# Tuning a minibinder against a Suppressor of forked domain-containing protein

Target sequence: VNLIFSESHTLEFEELWMYYIKLLQKNLNQLSLSRVWPSILKGVQTYPYNPKSYASMLTLSCLYSVPNNLRLTLDKCSQRDPSIVALLFALSFEWSKAGSYNRIHSLFERALADDKLQKSVLLWRCYLAYEAEIACNTSAARRVFFRAIHACPWSKRLWLDGFQKLSSVLTMKELSDLQEVMHGKELFIRTDIYEILLQDEDDI

Starting binder: RRRFSDLDGREEEFFYFAEALAFFLLSFAPSLSPESILDLVVREFSDTTGVSISDDEYRRLKDYVKFFRRRRR

Predicted starting complex, target first:
């Protein structure tokens, strides 16, 4: 589908294009950024799933302190039917530049809406960690957790992350209800969730 | 459960996903060792595709992580 490129874009041509971009980067002292950037942009448009062009854009943005050029380019790559690679690099950029909550939130939501990523345990764990620990938005973190366990009910890591990161905002009834859901989905957790929470309270 | 194995013909594009995830984790969790990043990505790749990563693919991913770890310093 969208992962399949035209016949004119064989793997050999893709590798040559990436080598050309690498050469442009090495010769920046002889070339202006304004000449190099359009070539890299063409690379991401022609091979939207190849991460090397995006990584080159991030490197150049740091070298020349042009984060606005990078943001504009990633926004363009993300607007219409973006590749999952484009979304992940946009997320990396906004994360590394302490981007606004709305931008990071939107990127996570768009990435997890993609059919290929909606079952990604790792991405859900990152999103939950972002909302709970970085944005400190407990209501959003709670909603993300319940969505994550619905999307990936097999993942013990997600359940444990949620209980650990949300222990202060979940009621005893909610914890009991979640434990019952875990049993119904044949999840096994070695440590009783209630015992973990009681240990934390005793330590405080 | 959805798998990337449902995609026609371009297993390299699944590997591009693994590279993008690794790069993201270098940003998201800079305190993680390169080995920990690799373990997380390899597990996600296996869980998502239903296929074990080959030794050659693992070496490519390892080189990718080491290259960008150096660039971030």

The target, possibly a single domain, was a Suppressor of forked domain-containing protein from flowering plants (Mesangiospermae). The 73-residue binder started with helix 2 across a largely hydrophobic helical surface, including the target's Val85, Leu88, Phe89 and Leu122, bordered by loops carrying Tyr49, Asn50 and Ser120.

All structures and binding outcomes here are computed, with no affinity measurements behind them. A script chose each design's substitutions and applied them to the best binder so far, called the parent.

## Design 1: R2D, F4Q, R10T, E44L

This variant's predicted affinity came out far behind the parent's, with no reliable pose. The binder's Arg2 and Arg10 had lacked steady contacts, while Phe4 had rested on the target's Lys116. Glu44 had hydrogen-bonded to the target's Ser120 and Leu122 backbone. Leucine's side chain cannot do that, making it a plausible culprit.

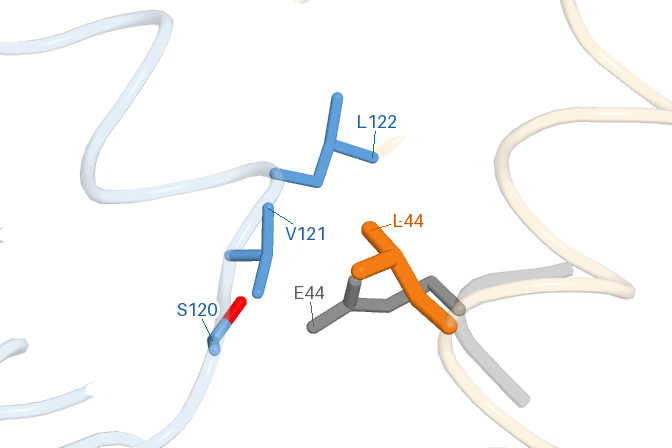
E44L overlaid on the parent's pose near Ser120, Val121 and Leu122, with the old side chain gray, the new one orange and target residues blue. Dashes in these pictures mark polar contacts in a single prediction; the text counts only contacts that most of the models share.

## Design 2: Y16W, F28Y

With these in place, the binder underperformed the parent in the prediction, and its placement became uncertain. Tyr16 had hydrogen-bonded to the target's Glu14 and Asn50, and bulkier tryptophan may have fitted poorly there. Tyr28 added a hydroxyl where phenylalanine had met the target's Trp95 and Cys126.

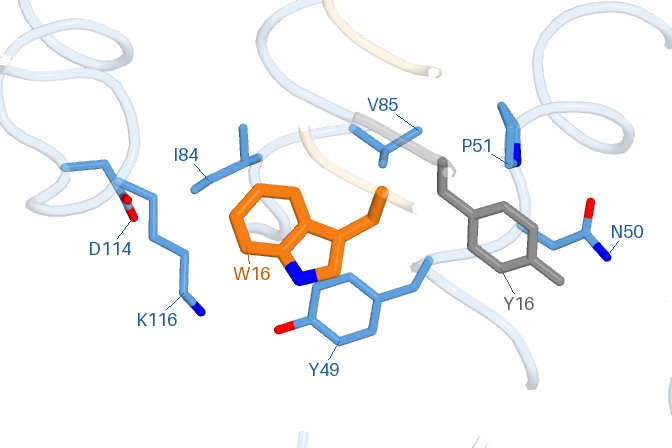
Y16W near the target's Tyr49, Asn50 and Pro51.

## Design 3: Y16N, L25M, F28L, R43W

Given these substitutions, the model expected greatly diminished binding and settled on no pose. Asn16 gave up the ring that had lain against the target's Tyr49 and Pro51, while positions 25 and 28 reshaped hydrophobic contacts. Removing Arg43 from beside the target's similarly charged Arg157 evidently did not compensate.

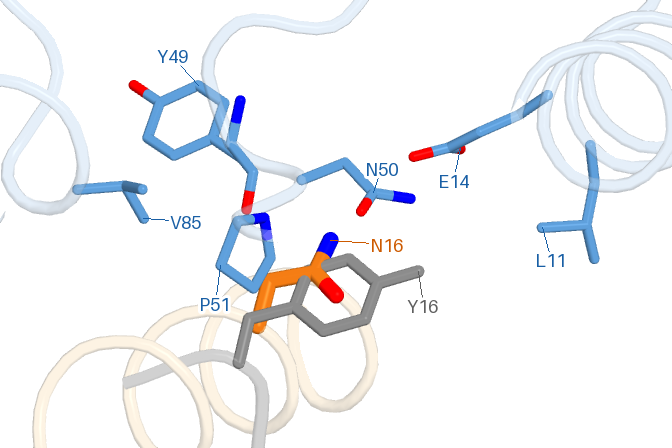
Y16N near the target's Glu14, Tyr49, Asn50 and Pro51.

## Design 4: A20E, F24W

Judged against the parent, the predicted hold was much looser, without a dependable pose. Ala20 had nestled against the target's Val85, Leu88 and Phe89, where glutamate would probably bury a charge. Phe24 had sat among the target's Leu91, Ser92, Phe108 and Cys126, perhaps leaving little room for tryptophan.

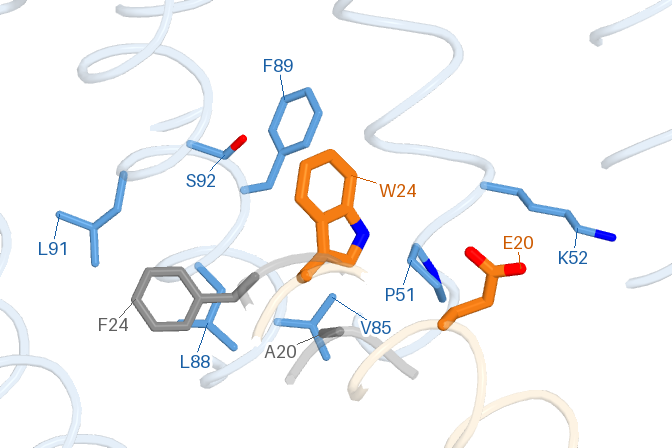
F24W and A20E near the target's Val85, Leu88, Phe89 and Leu91.

## Design 5: F4V, E13G

Computed affinity came out behind the parent's, and the docking was unclear. The binder's Phe4 had touched the target's Lys116, and Glu13 its Tyr49. Both side chains shrank, and flexible glycine may also have destabilized helix 2.

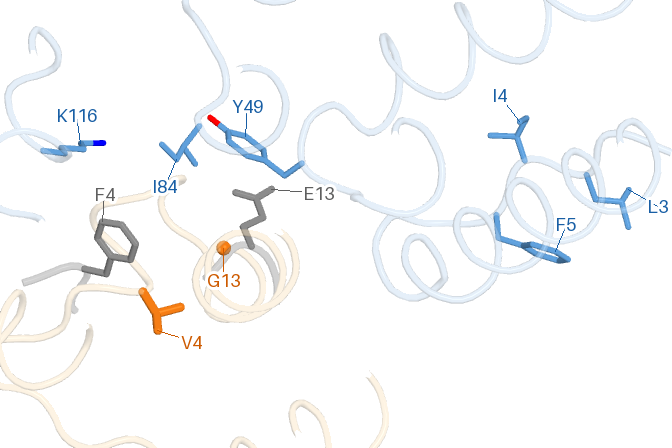
E13G and F4V near the target's Tyr49, Ile84 and Lys116.

## Design 6: D8E, E19F, R43Y, E44R

The modelled binder badly underperformed the parent and found no trustworthy position. Asp8 had made no steady contact, and Phe19 added bulk where glutamate had met the target's Pro51. Arg44 put a positive charge where an acid had hydrogen-bonded to the target's Ser120 loop, a likely mismatch.

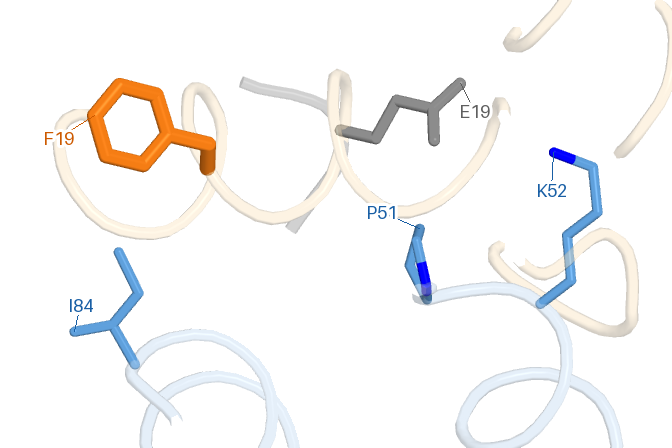
E19F overlaid on the parent's pose near the target's Pro51, Lys52 and Ile84.

## Design 7: L21R, F68R

The model expected sharply diminished binding and could not place the binder reliably. Leu21 had leaned on the target's Leu122, and Phe68 on its Ala55. Long, charged arginines probably suited these nonpolar contacts poorly, though their effects were not separated.

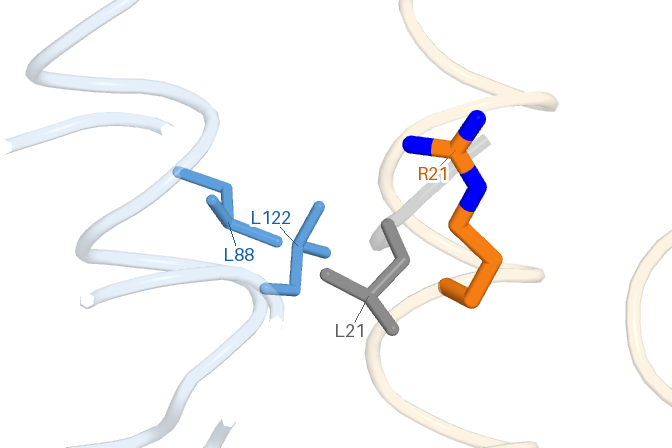
L21R near the target's Leu88 and Leu122.

## Design 8: F4L, S5T, F23Y, F28V

The predicted hold was firmer, and this became the parent. Tyr23 kept phenylalanine's contacts with the target's Leu58, Phe89 and Ser92. Smaller Val28 still reached the target's Trp95 but left Cys126, and neither Leu4 nor Thr5 made steady contact.

The binder's Phe24 gained the target's Leu123, while Leu21 lost Leu122 and Ser27 lost a backbone hydrogen bond to Trp95. Helix 2 may have seated better, but the contacts do not clearly explain the gain.

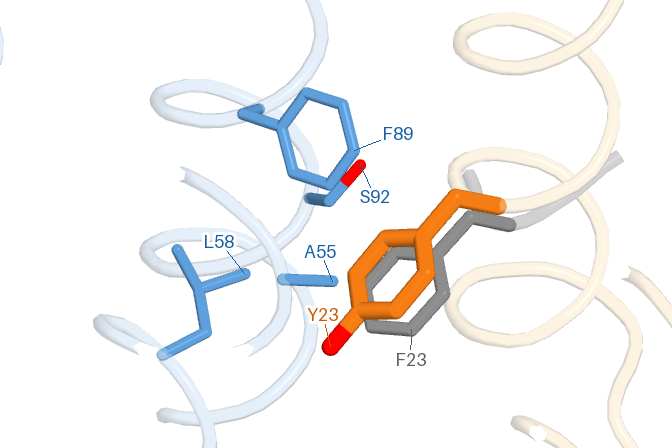
F23Y among the target's Ala55, Leu58, Phe89 and Ser92.

## Design 9: E44V, F68E

Predicted affinity fell far behind the new parent's, with no credible pose. Val44 lacked the carboxylate for hydrogen bonding to the target's Ser120 loop, a likely cost. Glu68 replaced the ring that had rested on the target's Ala55.

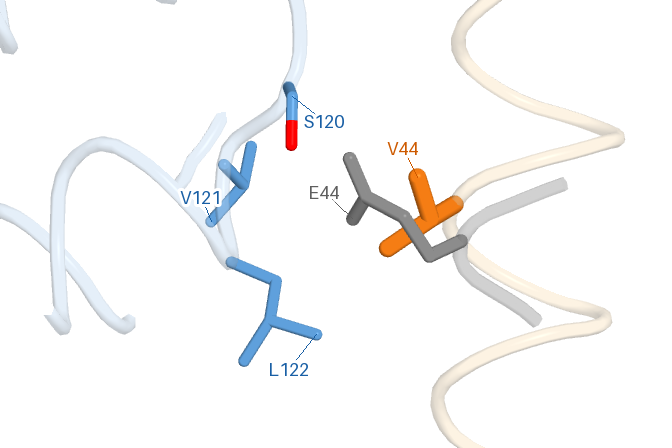
E44V beside the target's Ser120, Val121 and Leu122.

## Design 10: F24E, R43Y

With this pair, the binder performed far below the parent in the model, and its pose was unresolved. Arg43 no longer had a steady contact to lose. Suspicion therefore fell on Glu24, which swapped a ring against the target's Leu91, Leu123 and Cys126 for a charge that is costly to bury.

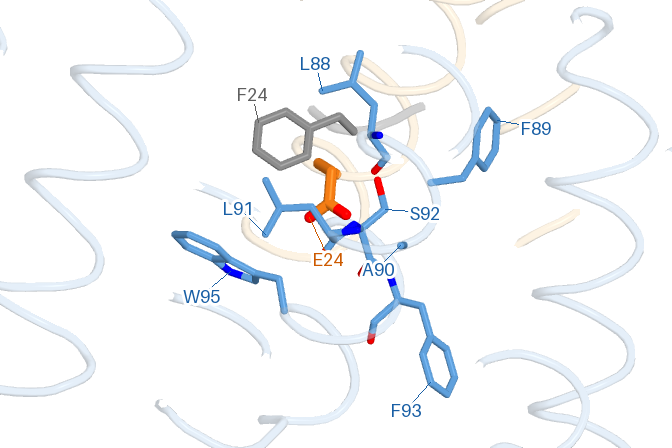
F24E overlaid on the parent's pose near the target's Leu88, Leu91, Ser92 and Trp95.

## Design 11: E19D, L25R, Y64W, F67W

Expected binding was much diminished, and no convincing pose emerged. Arg25 brought charge to leucine's hydrophobic contact with the target's Leu122, a plausible cause. Asp19 shortened a side chain beside the target's Pro51, while the tryptophans enlarged helix 4 residues that had made little or no contact.

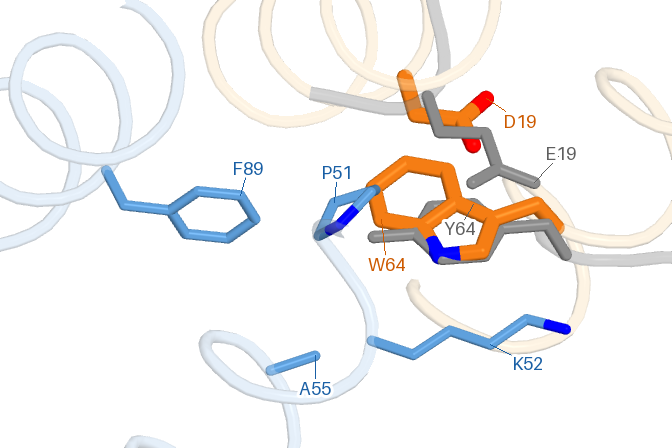
Y64W and E19D near the target's Pro51, Lys52, Ala55 and Phe89.

## Design 12: Y16H, L21A, T48Q, F67L

The modelled hold was looser than the parent's, and the pose shifted. His16 stayed against the target's Tyr49, Asn50 and Pro51, but traded hydrogen bonds with Glu14 and Asn50 for one to the Tyr49 backbone. Ala21 only grazed the target's Leu88, where leucine had packed. Gln48 gained a hydrogen bond to the target's Lys119 backbone, apparently too little to compensate, and position 67 stayed out of steady contact.

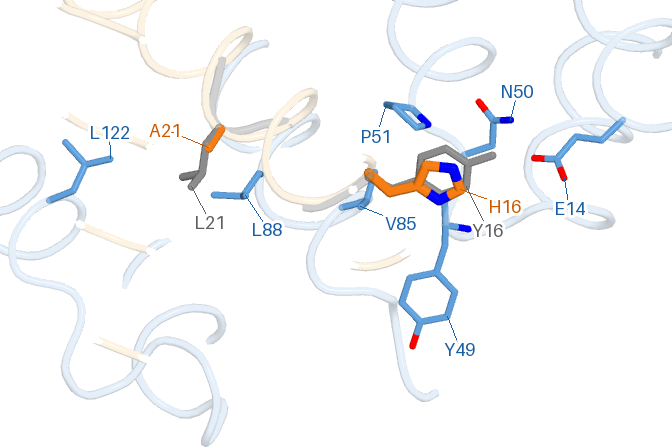
Y16H and L21A near the target's Glu14, Tyr49, Asn50 and Leu88.

## Design 13: E13D, Y23L

Predicted affinity came out about even, so the parent stayed. Leu23 kept the target's Phe89 but lost Leu58 and Ser92, and Asp13 merely brushed its Pro51. In the shifted pose, the binder's Tyr16 lost its hydrogen bonds but met the target's Lys52, Phe17 reached Val85, and Ser27 bonded to the Ser92 backbone. These trades may have cancelled out.

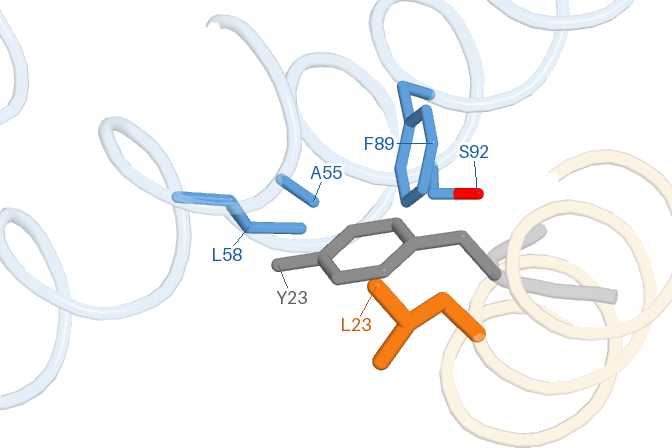
Y23L among the target's Ala55, Leu58, Phe89 and Ser92.

## Design 14: E44D, F68E

With these substitutions, the binder was predicted to outperform the parent, and replaced it. Asp44 kept the hydrogen bonds to the target's Ser120 and Leu122 backbone and added one to the Val121 backbone. Glu68 scarcely reached the target's Ala55, and as the pose shifted, the binder's Arg71 hydrogen-bonded to the target's Thr59.

Design 9 differed only in having valine at 44, so aspartate was strongly favored over valine, probably because a carboxylate suits the loop's backbone NH groups. Its advantage over glutamate was not isolated.

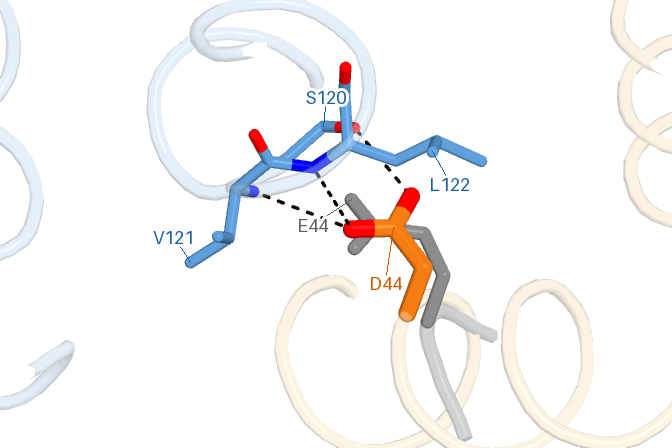
E44D beside the target's Ser120, Val121 and Leu122.

## Design 15: D6E, A20R, S27T, E68Y

The model expected severely diminished binding and left the placement in doubt. As in design 4, a large charged residue replaced Ala20 against the target's Val85, Leu88 and Phe89, the likeliest problem. Thr27 added a methyl beside the target's Ser92, while positions 6 and 68 had been only marginal contacts.

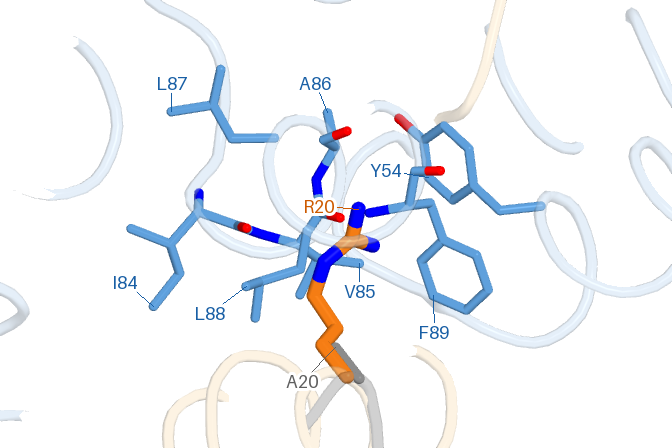
A20R overlaid on the parent's pose near the target's Val85, Leu88 and Phe89.

## Design 16: F67E, R71L

Judged against the parent, the computed hold was firmer, and both substitutions were kept. Glu67 only skimmed the target's Lys22, and Leu71 gave up the hydrogen bond to its Thr59, so local contacts explain little.

The pose shifted, however. The binder's Arg10 formed a salt bridge with the target's Asp114, and Glu13 packed against Ile84 and bonded to its backbone. These gains may have outweighed Glu19 leaving the target's Pro51 and Lys52, and Leu21 leaving its Leu88.

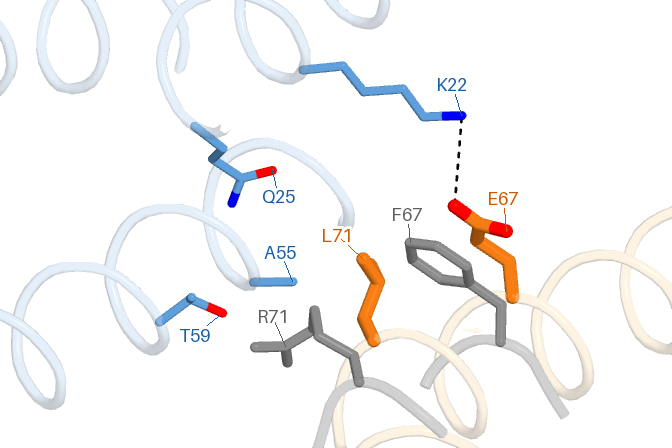
R71L and F67E near the target's Lys22, Gln25, Ala55 and Thr59.

## What this target wants

Design 16 was the best overall, with a confidently modelled interface and far better predicted binding than the start. It carried F4L, S5T, F23Y, F28V, E44D, F67E, F68E and R71L.

Final binder: RRRLTDLDGREEEFFYFAEALAYFLLSVAPSLSPESILDLVVRDFSDTTGVSISDDEYRRLKDYVKEERRLRR

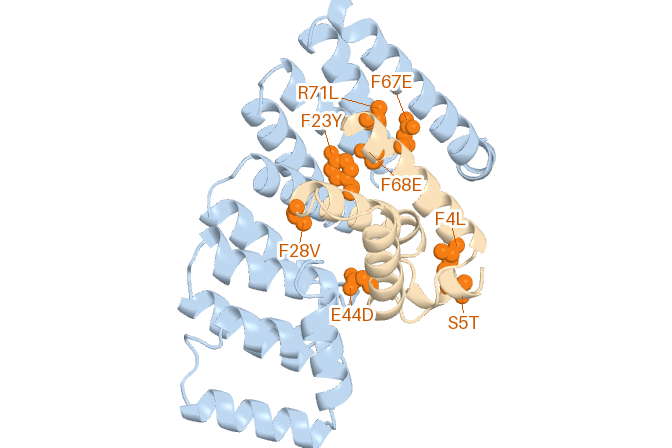
The final complex, with the target pale blue, the binder pale orange and side chains changed from the start as orange spheres.

The predictions favor a hydrophobic face on helix 2: Phe17 against the target's Ile84, Leu88 and Leu117, small Ala20 against Val85 and Leu88, Phe24 among Leu91, Phe108, Leu123 and Cys126, and Leu25 on Leu122. Valine sufficed at binder position 28, and 23 tolerated an aromatic ring or leucine. Tyrosine looked safest at 16, beside the target's Asn50 and Pro51, even without its hydrogen bonds.

Around that face, they favor an acid at binder position 44 for the target's Ser120 loop, with Arg10 pairing with the target's Asp114 and Asp115. Positions 67 and 68 tolerated glutamate. Since substitutions always came in groups, the warnings are inferences, but the predictions argue against charge at 20, 21, 24 or 25, extra bulk at 20 or 24, and a hydrophobic or positive residue at 44.